User: The target is a bacterial plasmid stabilization system protein, and the design is a 92-residue minibinder.

Target sequence: MYKLDISKKAFDFIKNLQAKQFKQVQIAILELLKNPTPHDSKALVNYPNLFRKDIGEYRVVYRYDTEVVYIMLVDKRNDDEIYKQLKRLS

Starting binder: NEELAELLVRAIQGLAYYANSVVTKIVENAEDGKINEEEGERKFKKKFKKYAKENGLEKNEESRKIVKKVKKEFLEILKELIKIIKEILEEQ

Folding the sequences together gives this model.
Amino acid sequence: MYKLDISKKAFDFIKNLQAKQFKQVQIAILELLKNPTPHDSKALVNYPNLFRKDIGEYRVVYRYDTEVVYIMLVDKRNDDEIYKQLKRLS
Amino acid sequence: NEELAELLVRAIQGLAYYANSVVTKIVENAEDGKINEEEGERKFKKKFKKYAKENGLEKNEESRKIVKKVKKEFLEILKELIKIIKEILEEQ
Repeated sequence: MYKLDISKKAFDFIKNLQAKQFKQVQIAILELLKNPTPHDSKALVNYPNLFRKDIGEYRVVYRYDTEVVYIMLVDKRNDDEIYKQLKRLS
Repeated sequence: NEELAELLVRAIQGLAYYANSVVTKIVENAEDGKINEEEGERKFKKKFKKYAKENGLEKNEESRKIVKKVKKEFLEILKELIKIIKEILEEQ
């Protein structure tokens, strides 16, 4: 099982979710610790080392190495804000 | 009524923070084959109790009832998350 690193920015979004959505997002994150390359995950355009996984109306942006899954961002799906935030990180 | 809504937001943020803190710690310790579910739940309750006191979340009966309800929801979520961590380890 991979170790987990949730960025401050990703967690700031998660902590504002209601209980049901918090649970859905957290379960999806835990499943990435078992397998960081599930069939419903895709590499981001222009960020080939970053992946996305959609959960309901939310999108999780993450990367991983041999030991750790790094949750970089969580936001609503199809929100240009995710790409704006990624530019700020780079 | 607006004050109560702000109080609920603060309660949820604390519950999410401490539930995540417990999950992260359990995942970290799982490599050693050590999962202490009762300790994780106890830490969650203890940490949130202190947070609730420091943030004045339980000043009156109305706020206590709402905080108690949402705390119970997050405790059940925490239990489910710990169960999933255990299942992942059993498959490996």

Where do they meet?

Model: Binder helices 1 and 3 cover a largely helical site, including the target's hydrophobic M1, F11, F22, I27 and L30 and its lysines K3, K23 and K34. All structures and binding effects here are computed, not measured. Each mutant is compared with the reference, the best design so far.

User: Binder F74 rests on target A19 and F22, and Q92 packs against target M1 and hydrogen-bonds to its backbone. True or false: F74W/Q92E weakens binding.

Model: True, it is predicted to be much weaker. W74 keeps the same partners and E92 keeps the hydrogen bond, but the packing on M1 goes. Binder A19 also loses target F22, so the larger ring may disturb its neighbours.

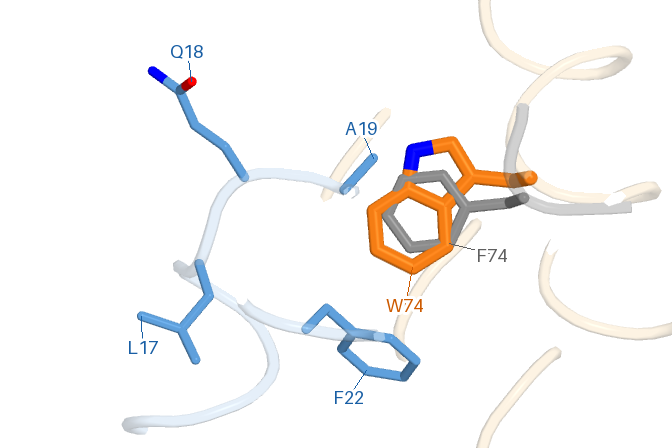
F74W beside target A19 and F22, with the old side chain gray, the new one orange and target residues blue. Here and below, any dashes link polar atoms that lie close in one sampled model; a bond that most other predictions lack is treated as absent in the text.

User: Binder I88 packs on target M1, L30 and K34, and L89 on M1. How does I88P/L89Y affect the favourability of binding?

Model: It falls sharply in the prediction. P88 only grazes K34, Y89 has no lasting contact, and the binder shifts. Proline probably disrupts helix 3 as well as removing hydrophobic cover.

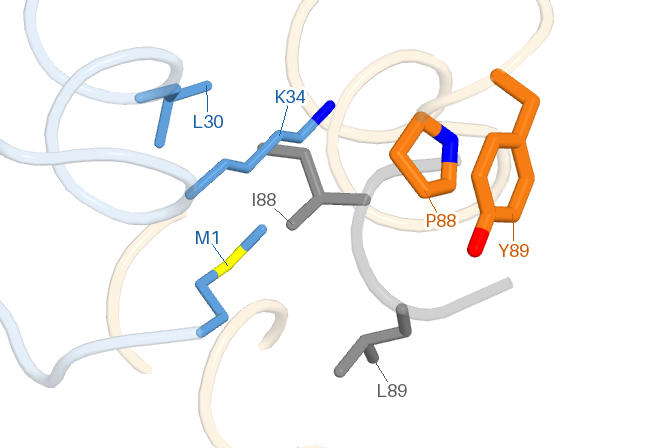
I88P/L89Y with target M1, L30 and K34.

User: Binder F74 touches target A19 and F22, while L81 lies against target Q26, I27 and L30. Tighter or looser after F74I/L81R?

Model: Far looser, by prediction, with no reliable bound arrangement. Burying arginine's charge against I27 and L30 is plausibly costly, as is losing the aromatic ring beside F22.

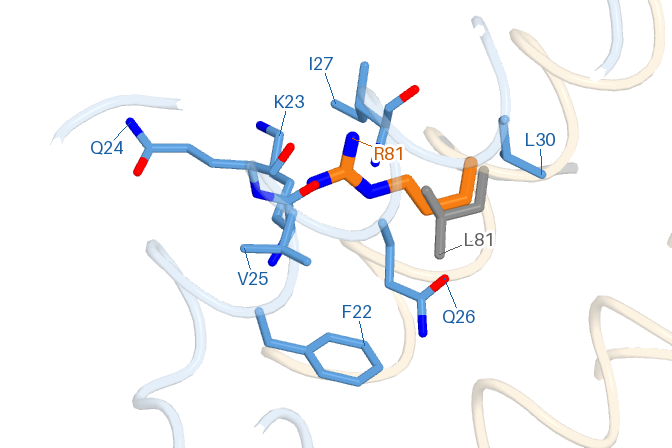
L81R, laid onto the reference pose, near target Q26, I27 and L30.

User: Binder T24 has no stable target contact, and I77 packs on target A19, F22 and K23. Would T24I/I77V strengthen the grip?

Model: Yes, the modelled grip strengthens, and this mutant becomes the reference. V77 keeps the same partners, I24 brushes target L4, and binder F74 gains target Q18. A greasier position 24 or a snugger fit at 77 could be responsible.

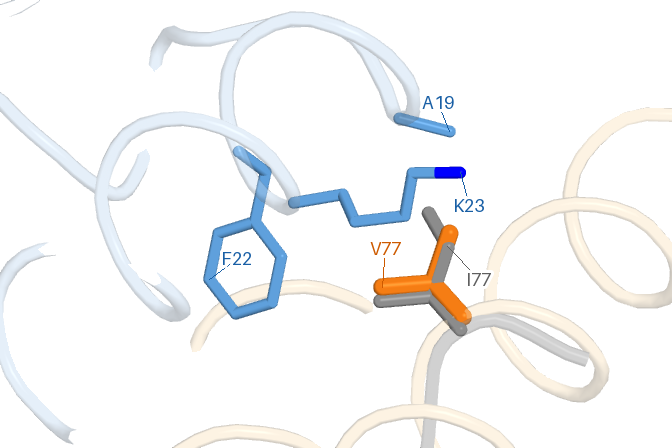
I77V against target A19, F22 and K23.

User: Binder I12 skims target K15 through Q18, and Q92 holds target M1. Is I12L/Q92Y expected to increase affinity?

Model: No, a large decrease is expected. L12 remains peripheral. Y92 packs on target M1 and K34, but its hydrogen bond moves from the backbone of M1 to that of K34. The original bond may matter, though the contacts don't clearly explain so large a loss.

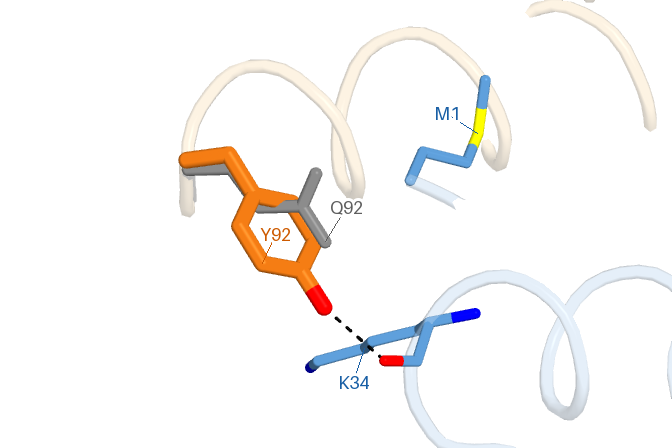
Q92Y with target M1 and K34.

User: Besides I12's light contacts, binder A30 just reaches target M1. True or false: I12Y/A30H weakens binding.

Model: True, predicted binding is weaker. Y12 packs on target Q18, and H30 still only grazes M1. The extra bulk seems to buy little, but the contacts show no clear cause.

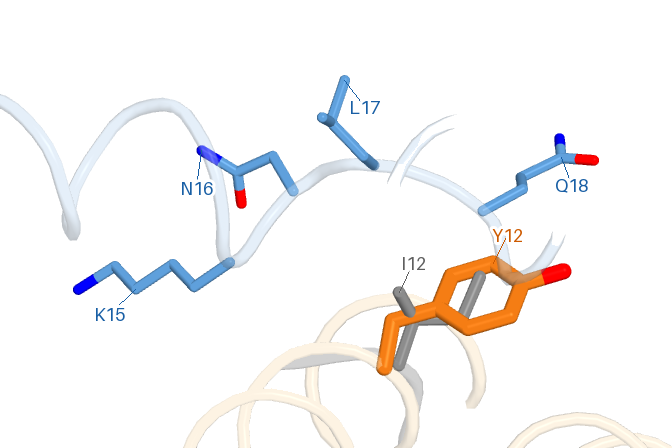
I12Y beside target K15, N16, L17 and Q18.

User: Binder A16 sits against target K15 and F22, and E31 forms a salt bridge with target K3. What does A16V/E31I do to the favourability of binding?

Model: The computed favourability drops steeply. The binder moves, V16 loses F22, and I31 meets target M1, L4 and L30 instead of K3. Binder Q13 and Y17 also lose their holds on target N16 and F11. Crowding at 16 and the missing salt bridge may both contribute.

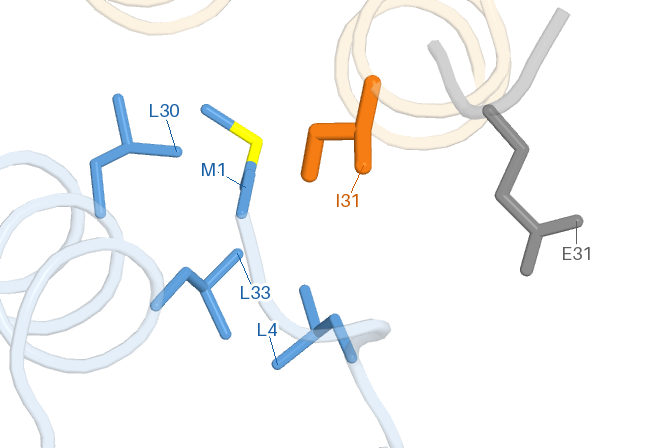
E31I near target M1, L4, L30 and L33, with the old binder laid onto the new pose.

User: Binder N20 packs on target F11 and hydrogen-bonds to target Q26, while E80 pairs with target K23. Tighter or looser after N20D/E80Q?

Model: Much looser is the prediction, and no dependable pose emerges. Both keep roughly the same shape, so charge is the likely problem: aspartate brings one beside an aromatic ring, and glutamine removes the one facing K23.

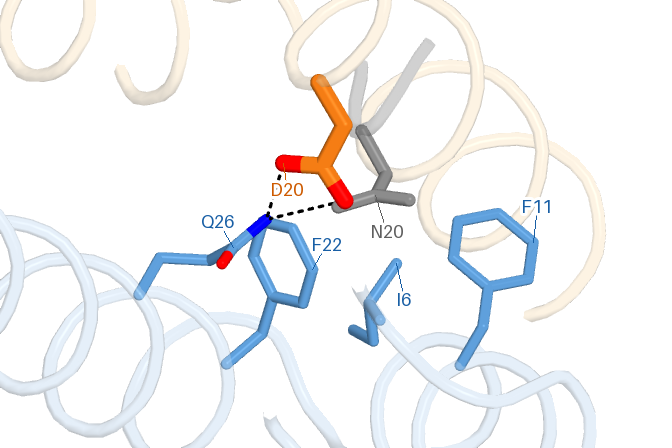
N20D among target I6, F11, F22 and Q26.

User: Binder Y17 leans on target F11, and E73 is only just in touch with target A19. Would Y17K/E73I strengthen the grip?

Model: No, the modelled grip weakens greatly. K17 touches target F11 and K15, while I73 stays marginal. Trading an aromatic partner for a positive charge beside a target lysine is probably unfavourable.

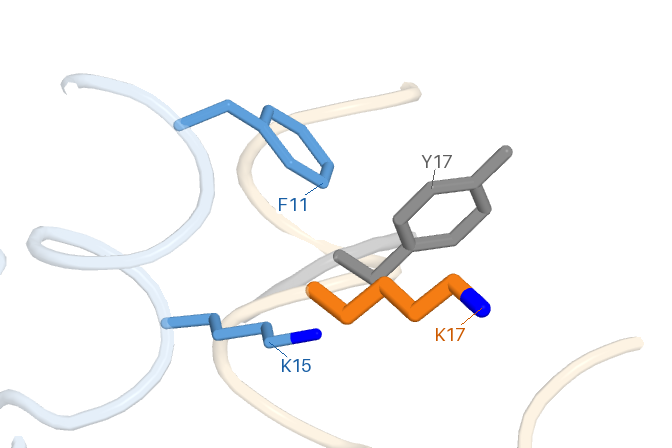
Y17K with target F11 and K15.

User: Binder A30 grazes target M1, and Q92 bonds to its backbone. Is A30P/Q92R expected to raise affinity?

Model: No, it is expected to fall a long way. Neither new residue keeps a steady target contact. Proline likely distorts helix 1, compounding the lost hold on M1.

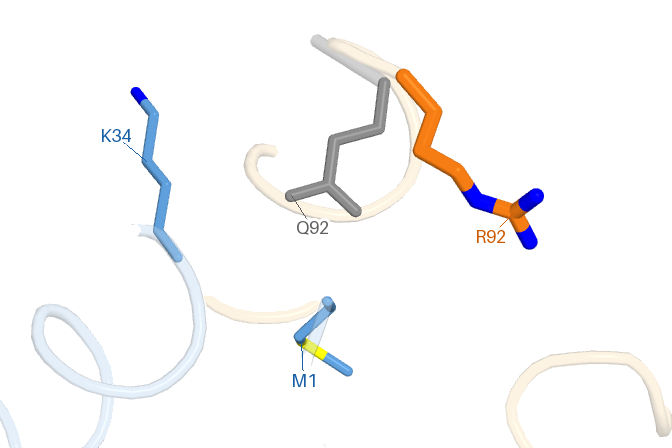
Q92R near target M1 and K34.

User: Binder E31 pairs with target K3, and E73 brushes target A19. True or false: E31I/E73M weakens binding.

Model: True, it weakens in the prediction. M73 packs on A19 and I31 on target M1, L4, L30 and L33, but the pose shifts and binder Q13 loses target K15 and N16. The shift recurs without A16V, suggesting that the salt bridge helps position helix 1.

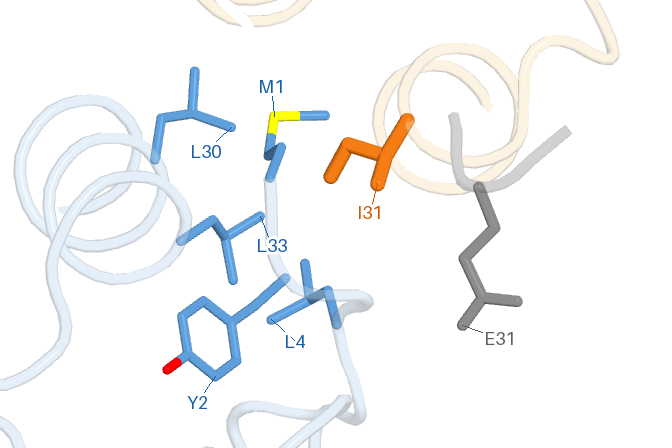
E31I beside target M1, L4, L30 and L33, with the old binder laid onto the new pose.

User: Binder A16 and V77 both touch target F22, with A16 also on target K15 and V77 on target A19 and K23. How does A16M/V77Y affect the favourability of binding?

Model: It is computed to go far down, leaving no trustworthy pose. Both substitutions add bulk where small residues approach the target closely, so they probably hold the helices away from F22.

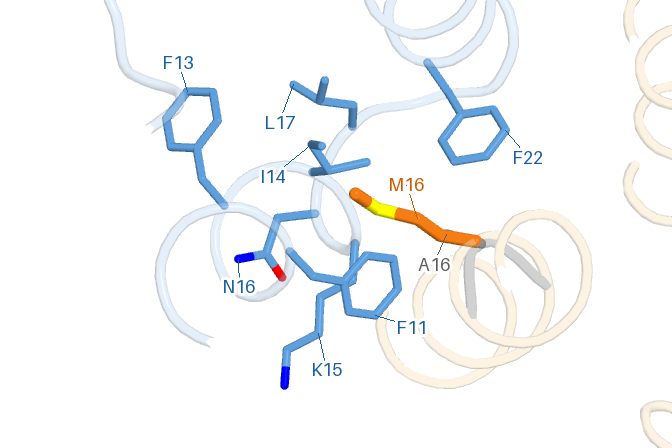
A16M, laid onto the reference pose, near target F11, K15 and F22.

User: Binder E31 has its salt bridge to target K3, while D32 makes no regular contact. Tighter or looser after E31R/D32A?

Model: Predicted binding is far looser. A32 stays uninvolved, and R31 lies on target M1, L4, L30 and L33 in a shifted pose. Neither arginine nor isoleucine can pair with K3, which may explain their similar displacement.

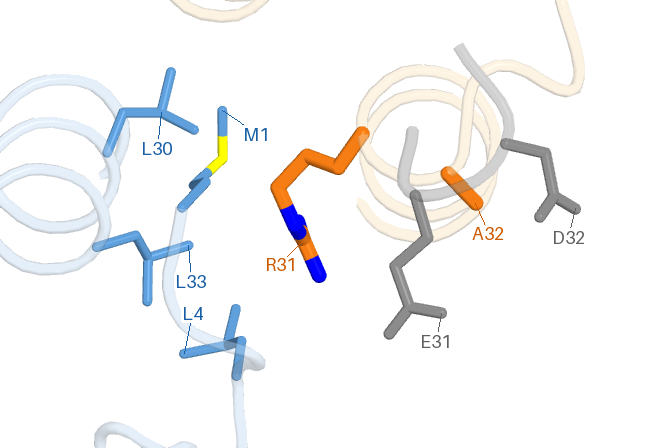
E31R/D32A with target M1, L4, L30 and L33, the old binder laid onto the new pose.

User: Binder V27 packs on target M1 and L33, and Q92 on M1. Would V27M/Q92F strengthen the grip?

Model: No, the predicted grip is much weaker. M27 keeps the same partners, but F92 disengages and binder I85 also loses M1. Phenylalanine lacks glutamine's polar group, and methionine may crowd this corner.

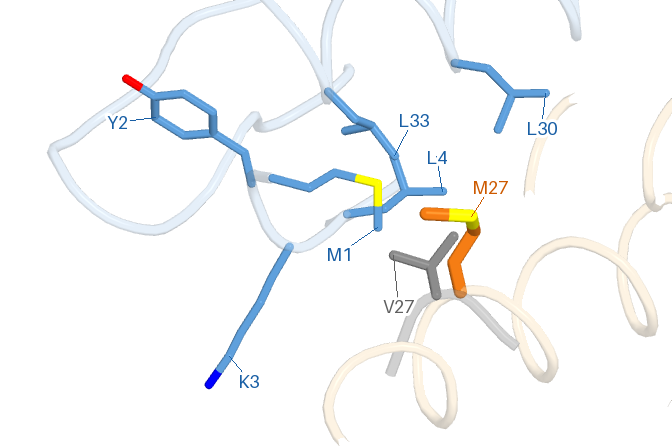
V27M near target M1, K3, L30 and L33.

User: Binder I12 skims target K15 through Q18, and N20 touches target F11 and bonds to target Q26. Is I12N/N20M expected to increase affinity?

Model: Yes, an increase is expected, and this becomes the reference, retaining T24I/I77V. N12 hydrogen-bonds to the backbone of target L17. M20 gives up the hydrogen bond but packs on target F11, I14, F22 and Q26, while binder I24 gains target I6 and F11. Methionine seems to fill a hydrophobic hollow, though the two substitutions' shares can't be separated.

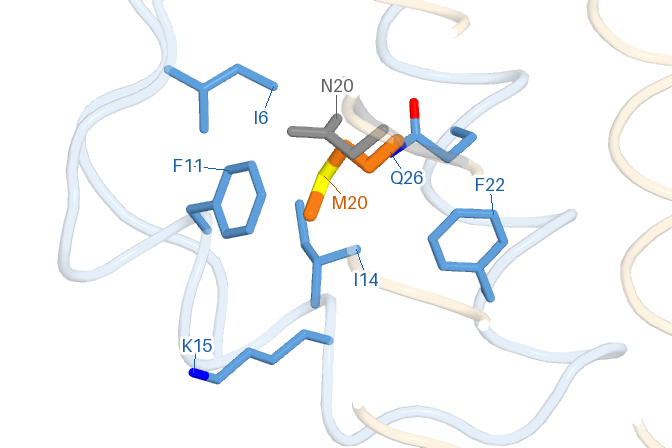
N20M among target F11, I14, F22 and Q26.

User: Binder N12 bonds to the backbone of target L17, and E80 pairs with target K23. True or false: N12M/E80R weakens binding.

Model: True, it is predicted to be far weaker, with no convincing pose. Methionine cannot replace asparagine's hydrogen bond, and arginine probably repels K23.

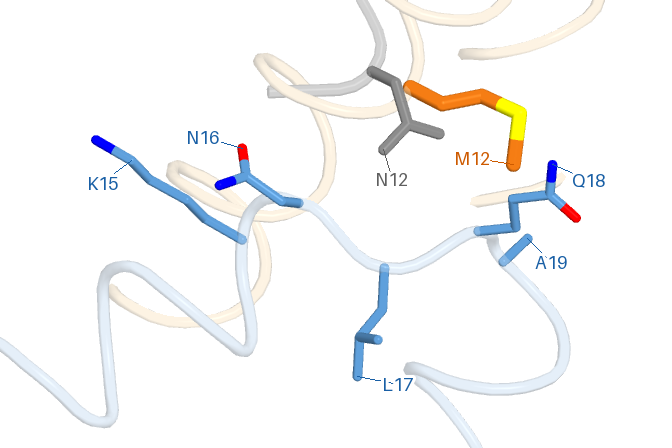
N12M near target N16, L17 and Q18.

User: Which design is best overall, and what does this target want?

Model: The best carries I12N/N20M/T24I/I77V. It is predicted to bind far better than the start, with a confidently modelled interface.

Final binder: NEELAELLVRANQGLAYYAMSVVIKIVENAEDGKINEEEGERKFKKKFKKYAKENGLEKNEESRKIVKKVKKEFLEVLKELIKIIKEILEEQ

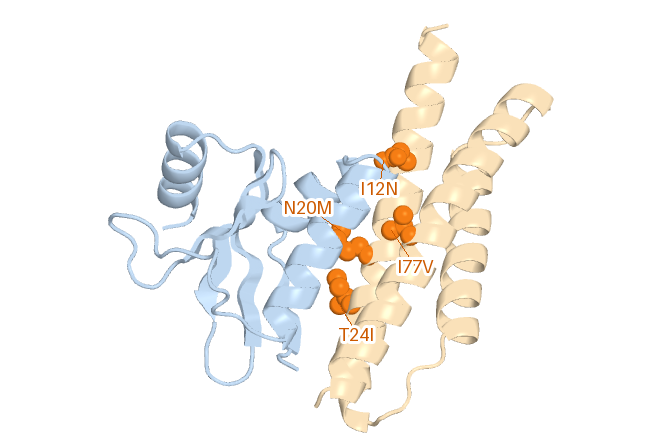
The final complex, with the target pale blue, the binder pale orange and the changed side chains as orange spheres.

The substitutions came in pairs, so individual preferences are inferences. The predictions favor a hydrophobic centre, with binder Y17, M20 and I24 around target F11, and small A16 and V77 alongside aromatic F74 at target F22. Binder L81, I84, I85 and I88 cover the patch around target L30, while V27 and L89 rest on target M1.

At the edges they favor matched polar groups: binder N12 and Q92 for the backbones of target L17 and M1, Q13 for target N16, and glutamates at 31 and 80 for target K3 and K23. They disfavor prolines in the helices, added bulk at 16 and 77, charges at 17, 20 and 81, and giving up those salt bridges, even for more packing.